User: How can a small helical binder grip a site where greasy side chains sit among exposed backbone groups and charged residues? The target is a Tox-REase-9 domain-containing protein from Bacillota.

Target sequence: MSVYAKGGSKSGSKGGRPSGRTFKSQYDIPTNDKGYTKSSLELGKKVHKEYMVDIDNGFTKRKEYVLPSGKRVDFIDFESKTVYELKPHNPNQINKGTKQLAGYLQEIETVFGEGWSTVLDTY

Starting minibinder: MSKAELEKALKELEQKRFIAINYLKNASEKSERVRRMKEKVKKKLPEIEESIRKVKEELKKLQ

In silico complex, binder last:
């Protein structure tokens, strides 16, 4: 299902600004004439449900991981020290995802140690 | 299990233990979502520690 999430880009980045990449959903993703995703609540639920489902192992690689603060990250990989956020491909959502990842990174490095990278996946 | 397989298993279990311990040390008391996760982690930690003990005993037999 989620082809891009397996063996995907190595373009993680340290600090608050993630490396961007494209997540290839199994669903039809409508776009406007500028190529930005015309997302909806229902489409977002479907895409989030498929995201990283084949990689999640229930412990060191987790979907919808609840941080000690109560924040929930879209995916965390303790083995590669990478935290992921999934957003529709449009400027406002990309900005939101970037800010969310910066906040997650601060907490993750306080609790679990330094050396983490962030990835923003867009659909 | 081979020695190499046991050493790999031990490394993975120690990582799981590290994650669990640091989660419990930092878990917020204000979030129901965190409280539920905390209970799951509390239940898993003794299981992880018992698995570590068993793997260490097996490695001892191979020395």
């Amino acid at each position: 299902m989620s082809v891009y999430a397996k063996g995907g880009s190595k373009s993680g980045s340290k600090g608050g600004r993630p490396s961007g990449r494209t997540f290839k959903s199994q669903y039809d993703i409508p776009t406007n004439d500028k190529g930005y995703t015309k997302s909806s609540l229902e489409l977002g639920k479907k895409v989030h449900k498929e995201y990283m489902v084949d990689i999640d192992n229930g412990f060191t690689k987790r979907k919808e991981y609840v941080l000690p603060s109560g924040k929930r990250v879209d995916f965390i990989d303790f083995e590669s020290k990478t935290v992921y956020e999934l957003k529709p491909h449009n400027p406002n959502q990309i900005n939101k995802g970037t800010k969310q990842l910066a906040g997650y990174l601060q907490e993750i490095e306080t609790v679990f140690g330094e050396g983490w990278s962030t990835v923003l996946d867009t659909y | 299990m081979s020695k190499a397989e046991l050493e790999k298993a031990l490394k993975e279990l120690e990582q799981k233990r590290f994650i669990a311990i640091n989660y419990l040390k930092n878990a917020s008391e204000k979030s129901e979502r965190v409280r539920r996760m905390k209970e799951k982690v509390k239940k898993k930690l003794p299981e992880i520690e018992e698995s570590i003990r068993k793997v260490k005993e097996e490695l001892k037999k191979l020395q």

Reply: It has to cover the nonpolar surface while giving polar groups suitable partners. All structures here are predicted, and every verdict on binding is computed from them rather than measured.

In the binder's first helix, K16 lies against target F59 and T60, I19 against F78, and F18 and N22 against F112. Binder Y23, S28 and R33 hydrogen-bond to the target backbone at V66, P68 and G70 respectively. From the second helix, K44 and I48 also reach target F59. This is the initial working design.

User: Would the binder bind better or worse after A27Y?

Reply: Much worse, according to the prediction. A27, in the binder's loop, only grazes target P68, and the mutant has no reliable bound arrangement. A tyrosine ring probably needs more room than this turn offers.

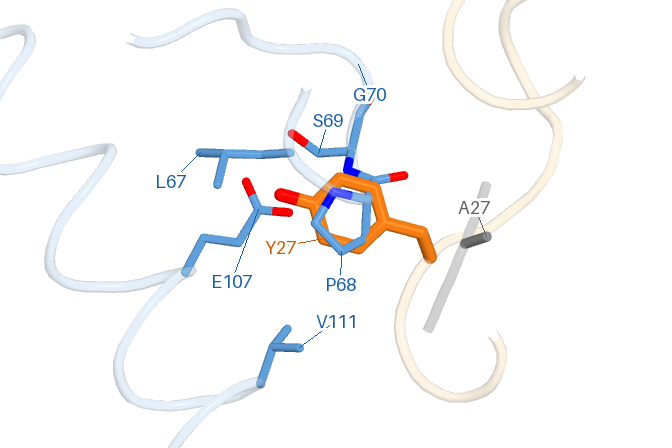
A27Y overlaid on the earlier pose near target P68, S69 and V111, with the old side chain gray, the new one orange and target residues blue. Each close-up shows one of several predicted models, with close polar atoms joined by dashes; only those that persist from model to model count as bonds in the text.

User: True or false: compared with the working design, N22Y with Y23L changes binding very little.

Reply: False; predicted binding deteriorates sharply. In the first helix, N22 meets target F112, while Y23 rests on Y65, L67 and P68 and hydrogen-bonds to the V66 backbone. The mutant cannot be placed with confidence. Leucine's side chain cannot make that bond, though the added bulk at 22 could also be responsible.

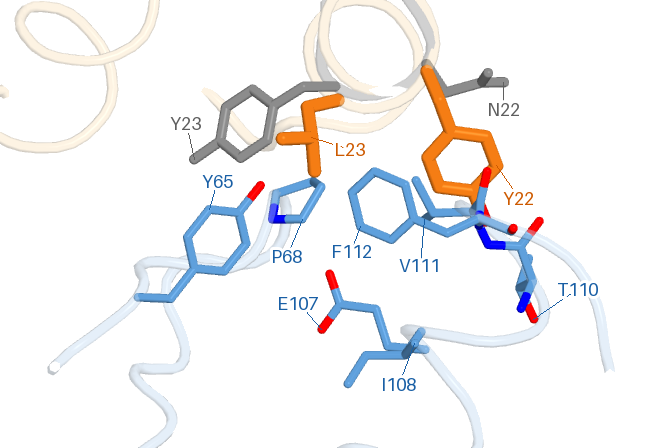
N22Y and Y23L overlaid on the earlier pose beside target Y65, P68, V111 and F112.

User: Is K40F expected to increase the binder's affinity for the target?

Reply: Yes, an increase is expected. K40, in the second helix, has no lasting target contact, whereas phenylalanine settles against target F59. The gain plausibly comes from shielding more of that aromatic ring from water. K40F joins the working design.

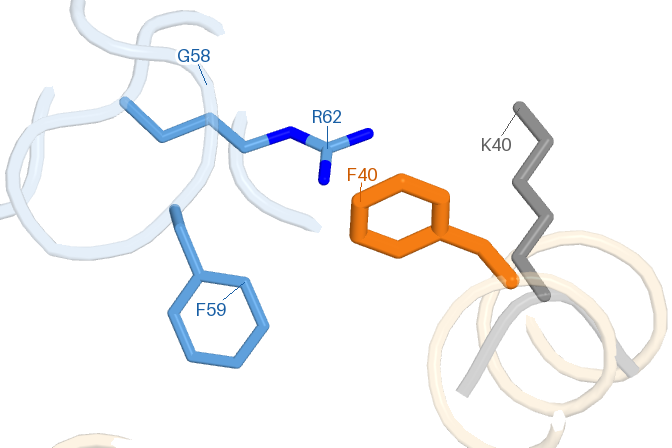
K40F beside target G58, F59 and R62.

User: Evaluate K16M: better binder, worse binder, or equivalent?

Reply: A far worse binder in the model. Methionine still touches target F59 and T60 from the first helix, as lysine does, but binder I19, K44 and I48 all lose F59. The replacement seems to disturb how both helices sit around that ring.

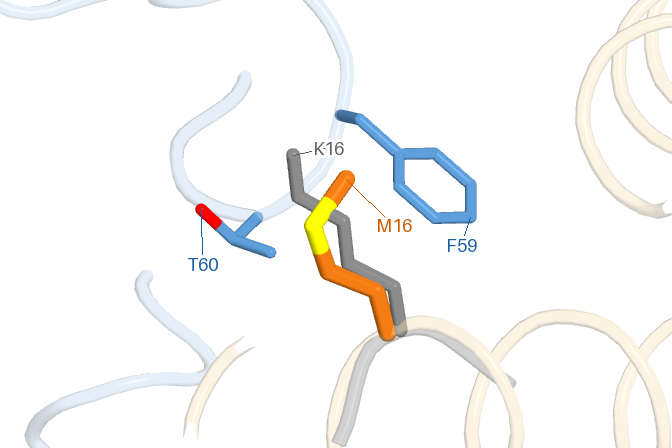
K16M beside target F59 and T60.

User: Will A20L let the binder engage the target more strongly?

Reply: No, far less strongly, by prediction. A20 in the first helix just brushes target F59, and leucine leaves no convincing complex. With other binder side chains already surrounding that ring, a larger one may crowd it.

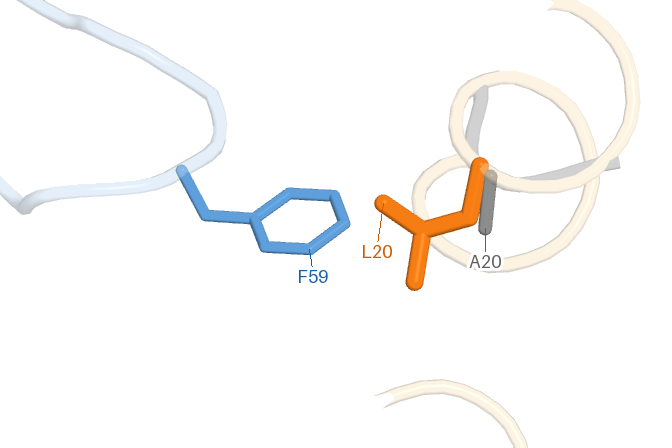
A20L overlaid on the earlier pose next to target F59.

User: If K16M and M37E were the only differences from the working design, would binding remain the same?

Reply: No, it is predicted to fall steeply. Binder residue 16 moves from target F59 and T60 to F78 and F112. Residue 37, in the second helix, leaves target R62 and Y65 and ends up near E79, another negative charge. This suggests that the whole binder shifts, and K16M is already damaging alone.

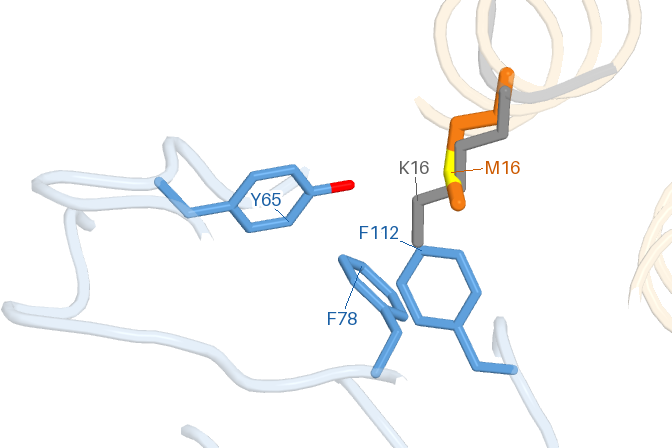
K16M near target Y65, F78 and F112, with the old binder overlaid on the new pose.

User: Would binding be better or worse after K16I with I48Q?

Reply: Far worse, the model suggests. Binder K16 and I48 reach target F59 from different helices, with K16 also touching T60, and the mutant has no dependable placement. Either a branched side chain at 16 or a polar amide at 48 could spoil that packing.

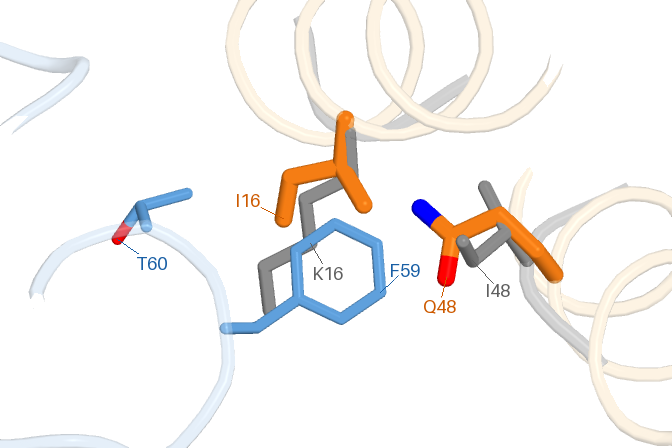
K16I and I48Q overlaid on the earlier pose beside target F59 and T60.

User: True or false: R33I with V34S makes little difference to binding.

Reply: False; computed binding deteriorates greatly. In the second helix, R33 lies along target V66 and R72 and hydrogen-bonds to the G70 backbone, while V34 skims the target from V66 to G70. No trustworthy complex emerges. Isoleucine removes a positive charge near target R72 but also gives up the hydrogen bond, and serine makes 34 smaller and polar. Their effects cannot be separated here.

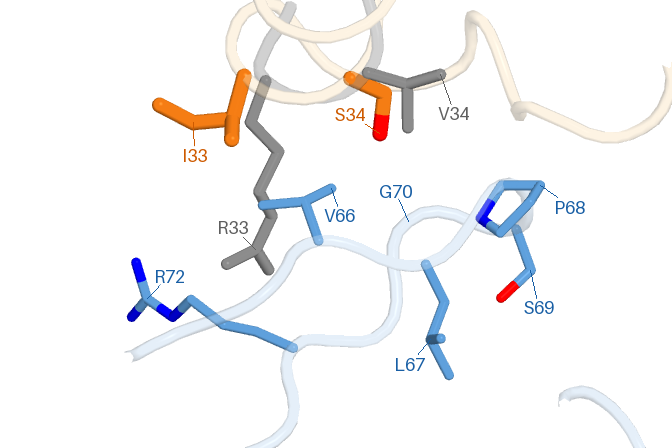
R33I and V34S overlaid on the earlier pose near target V66 through G70 and R72.

User: Is E14L with M37E expected to raise affinity?

Reply: Yes, a rise is expected. Binder position 14, in the first helix, has no persistent target contact either way. At 37, methionine's packing against target R62 and Y65 gives way to a salt bridge between glutamate and R62. That pairing is the visible explanation, although a contribution from E14L cannot be excluded. Both replacements enter the working design.

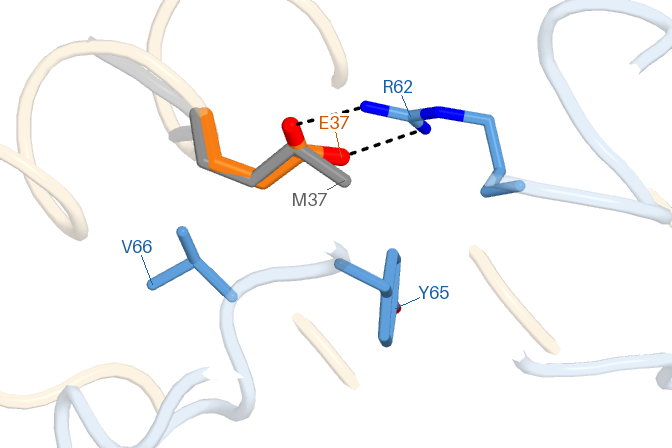
M37E beside target R62, Y65 and V66.

User: Evaluate I19L: better, worse, or equivalent?

Reply: A much worse binder, as modelled. I19 in the first helix touches both target F59 and F78, while the leucine mutant finds no clear docking position. The two side chains are equally large and similarly greasy, so the position of the branch probably matters.

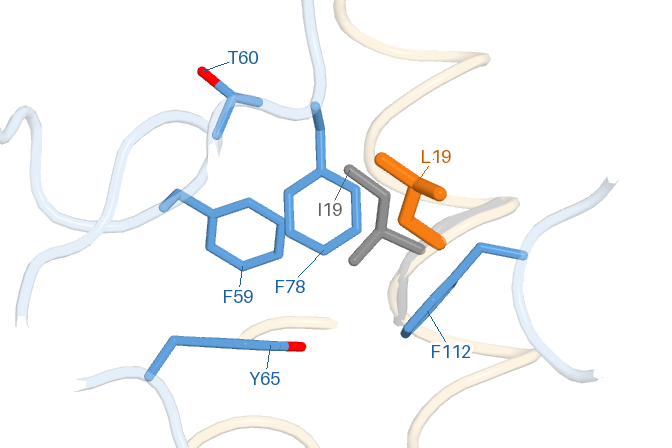
I19L overlaid on the earlier pose among target F59, Y65, F78 and F112.

User: Will N22P let the binder hold the target more strongly?

Reply: No, about as strongly in the prediction. Proline keeps asparagine's contacts with target V111 and F112. Elsewhere, binder Q15 gains target E79 and binder K16 loses target T60. Proline often disrupts helices, yet seems tolerated this late in the first one. The working design keeps N22.

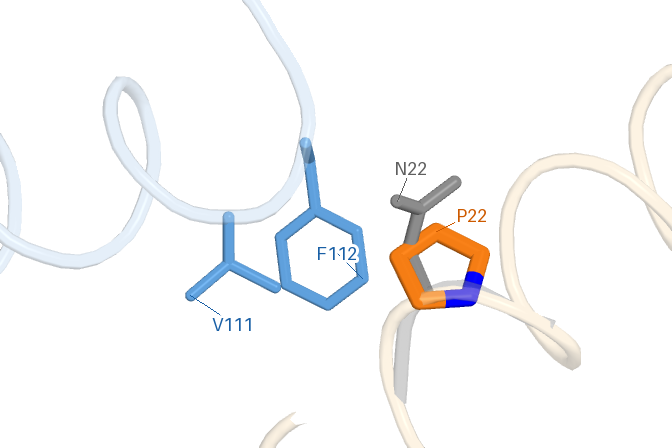
N22P beside target V111 and F112.

User: If V34A were the only difference, would binding remain the same?

Reply: No, a large decrease is predicted. Binder V34 makes only glancing contact with target V66 through G70, yet alanine leaves the binding arrangement uncertain. Such light contacts hardly explain the loss; valine may fill space that supports neighboring binder residues.

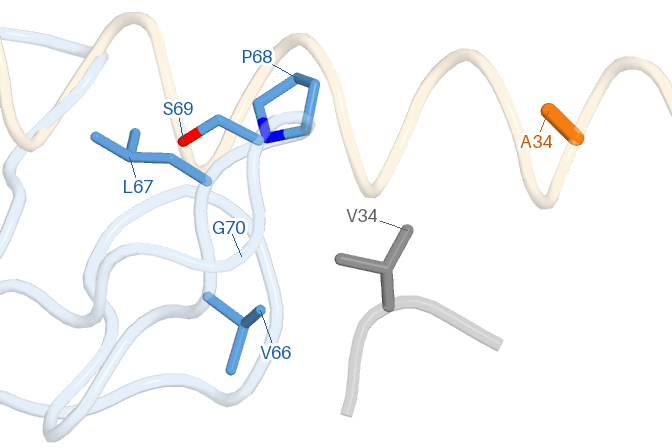
V34A overlaid on the earlier pose along target V66 through G70.

User: Would the binder do better or worse with V34L and E37Y?

Reply: Far worse, going by the model. Binder L34 now presses on target G70, but Y37 gives up the salt bridge to target R62 and finds no steady partner. Binder I48 also loses target F59. Either the lost pairing or the extra bulk could unsettle the second helix.

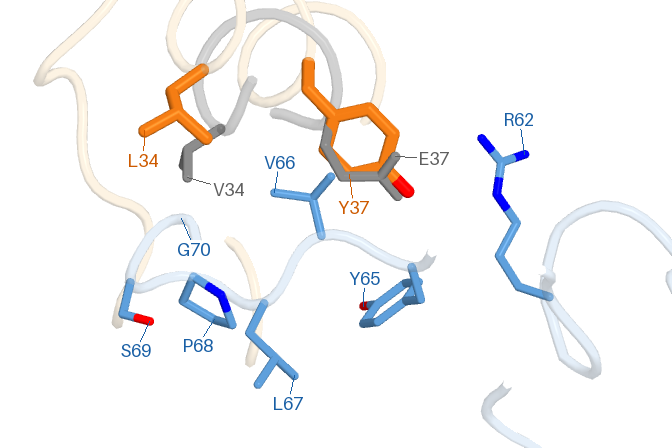
V34L and E37Y near target R62 and Y65 through G70.

User: True or false: E37Q changes binding very little.

Reply: True, as predicted here. The salt bridge from binder 37 to target R62 becomes a hydrogen bond. A neutral polar partner apparently serves the arginine about as well as a charged one. The working design retains E37.

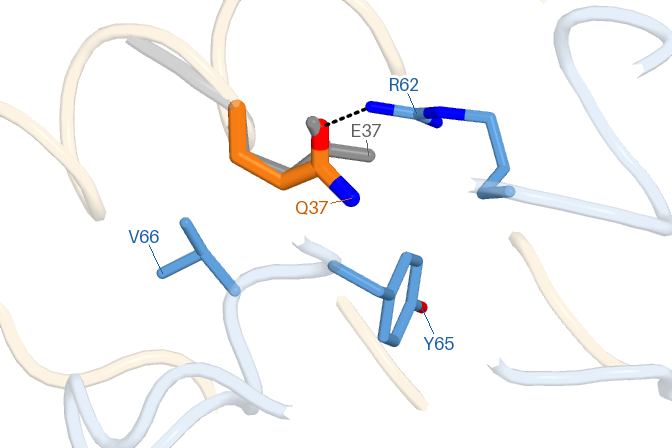
E37Q beside target R62, Y65 and V66.

User: Is K44D expected to increase affinity?

Reply: No; a large decrease is expected. K44, in the second helix, leans on target F59, and the mutant yields no credible complex. Lysine's long hydrocarbon stem can cover a ring, whereas aspartate is short and would probably bring its charge close to that nonpolar surface.

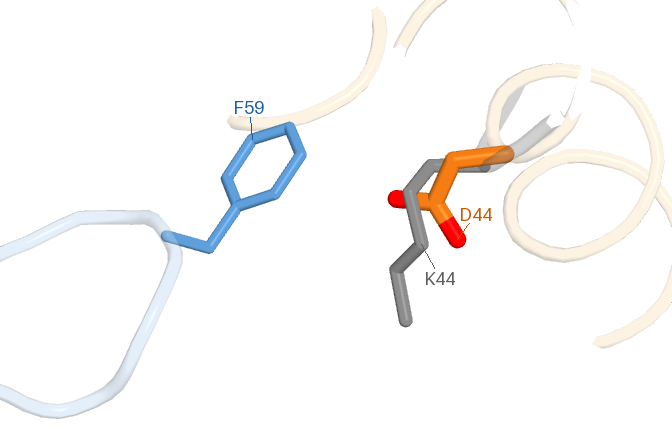
K44D overlaid on the earlier pose next to target F59.

User: Evaluate A20L now that the working design carries L14 and E37: better, worse, or equivalent?

Reply: Again a far worse binder by prediction. Alanine lightly touches target F59, and leucine leaves no well-defined binding position. The same result in both backgrounds supports the inference that space here is tight.

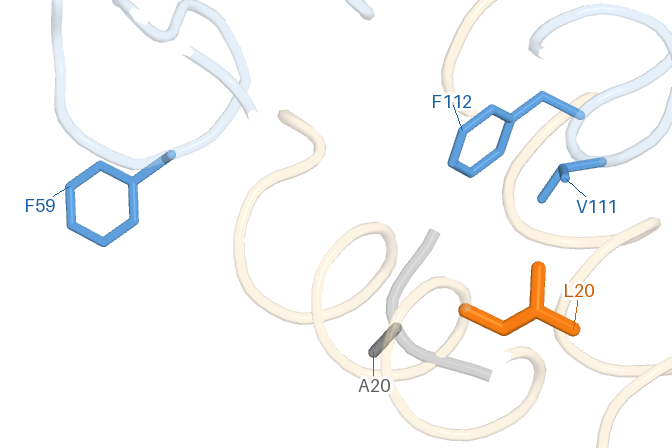
A20L with target F59, V111 and F112.

User: Will Q15L with N22S let the binder engage more strongly?

Reply: No, modelled binding is about as strong. In the first helix, residue 15 trades a hydrogen bond to the target F78 backbone for packing against F78 and E79. The smaller S22 keeps target F112 but loses V111. These changes may offset each other or simply matter little. Neither replacement is kept.

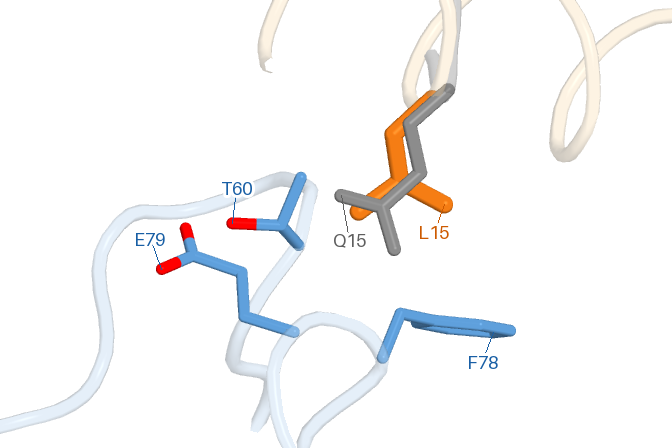
Q15L beside target T60, F78 and E79.

User: If Q15R were the only difference from the working design, would binding remain the same?

Reply: Yes, it is expected to stay about the same. Arginine loses glutamine's hydrogen bond to the target F78 backbone and rests against target E79, with no salt bridge evident despite their opposite charges. That hydrogen bond looks dispensable, though Q15 stays.

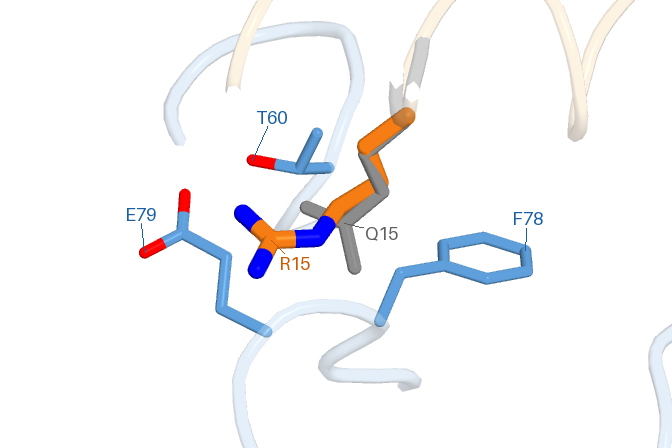
Q15R beside target T60, F78 and E79.

User: Would the binder bind better or worse after F18M?

Reply: Neither; predicted binding is similar. F18 in the first helix lies against target F112, while methionine makes no consistent target contact. This aromatic pairing therefore seems to add little. The working design keeps F18.

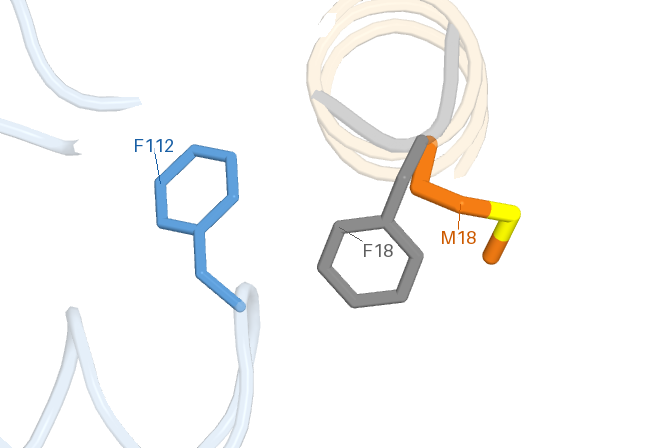
F18M next to target F112.

User: Which design comes out best overall?

Reply: The one carrying E14L, M37E and K40F. It has a confidently modelled interface and is predicted to bind far better than the starting design.

Final sequence: MSKAELEKALKELLQKRFIAINYLKNASEKSERVRREKEFVKKKLPEIEESIRKVKEELKKLQ

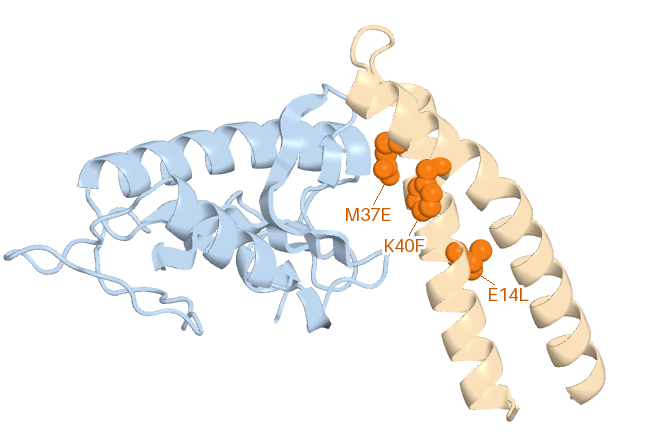
The whole final complex, with the target pale blue, the binder pale orange and the side chains from E14L, M37E and K40F as orange spheres.

User: What does this target want from a binder?

Reply: The predictions favor a closely fitted nonpolar enclosure around target F59. On the binder, that means an aromatic ring at 40, long lysine side chains at 16 and 44, isoleucine at 19 and a small alanine at 20. Binder I48 belongs to this cluster too, though its role is not isolated. Target R62 is well served by a polar partner at binder 37, either glutamate or glutamine.

Along target Y65 through G70, the favored designs keep binder Y23, S28 and R33 for hydrogen bonds to the backbone, with a small residue at 27 and valine at 34. The evidence for Y23 and R33 comes from paired replacements, and that for S28 from structure alone. Binder positions 15, 18 and 22 are more forgiving.

The predictions argue against bulk at binder 20 or 27, a smaller side chain at 34, and aspartate at 44. They also disfavor the mild-looking I19L and K16M, which suggests that a greasy side chain near target F59 helps only when its shape fits.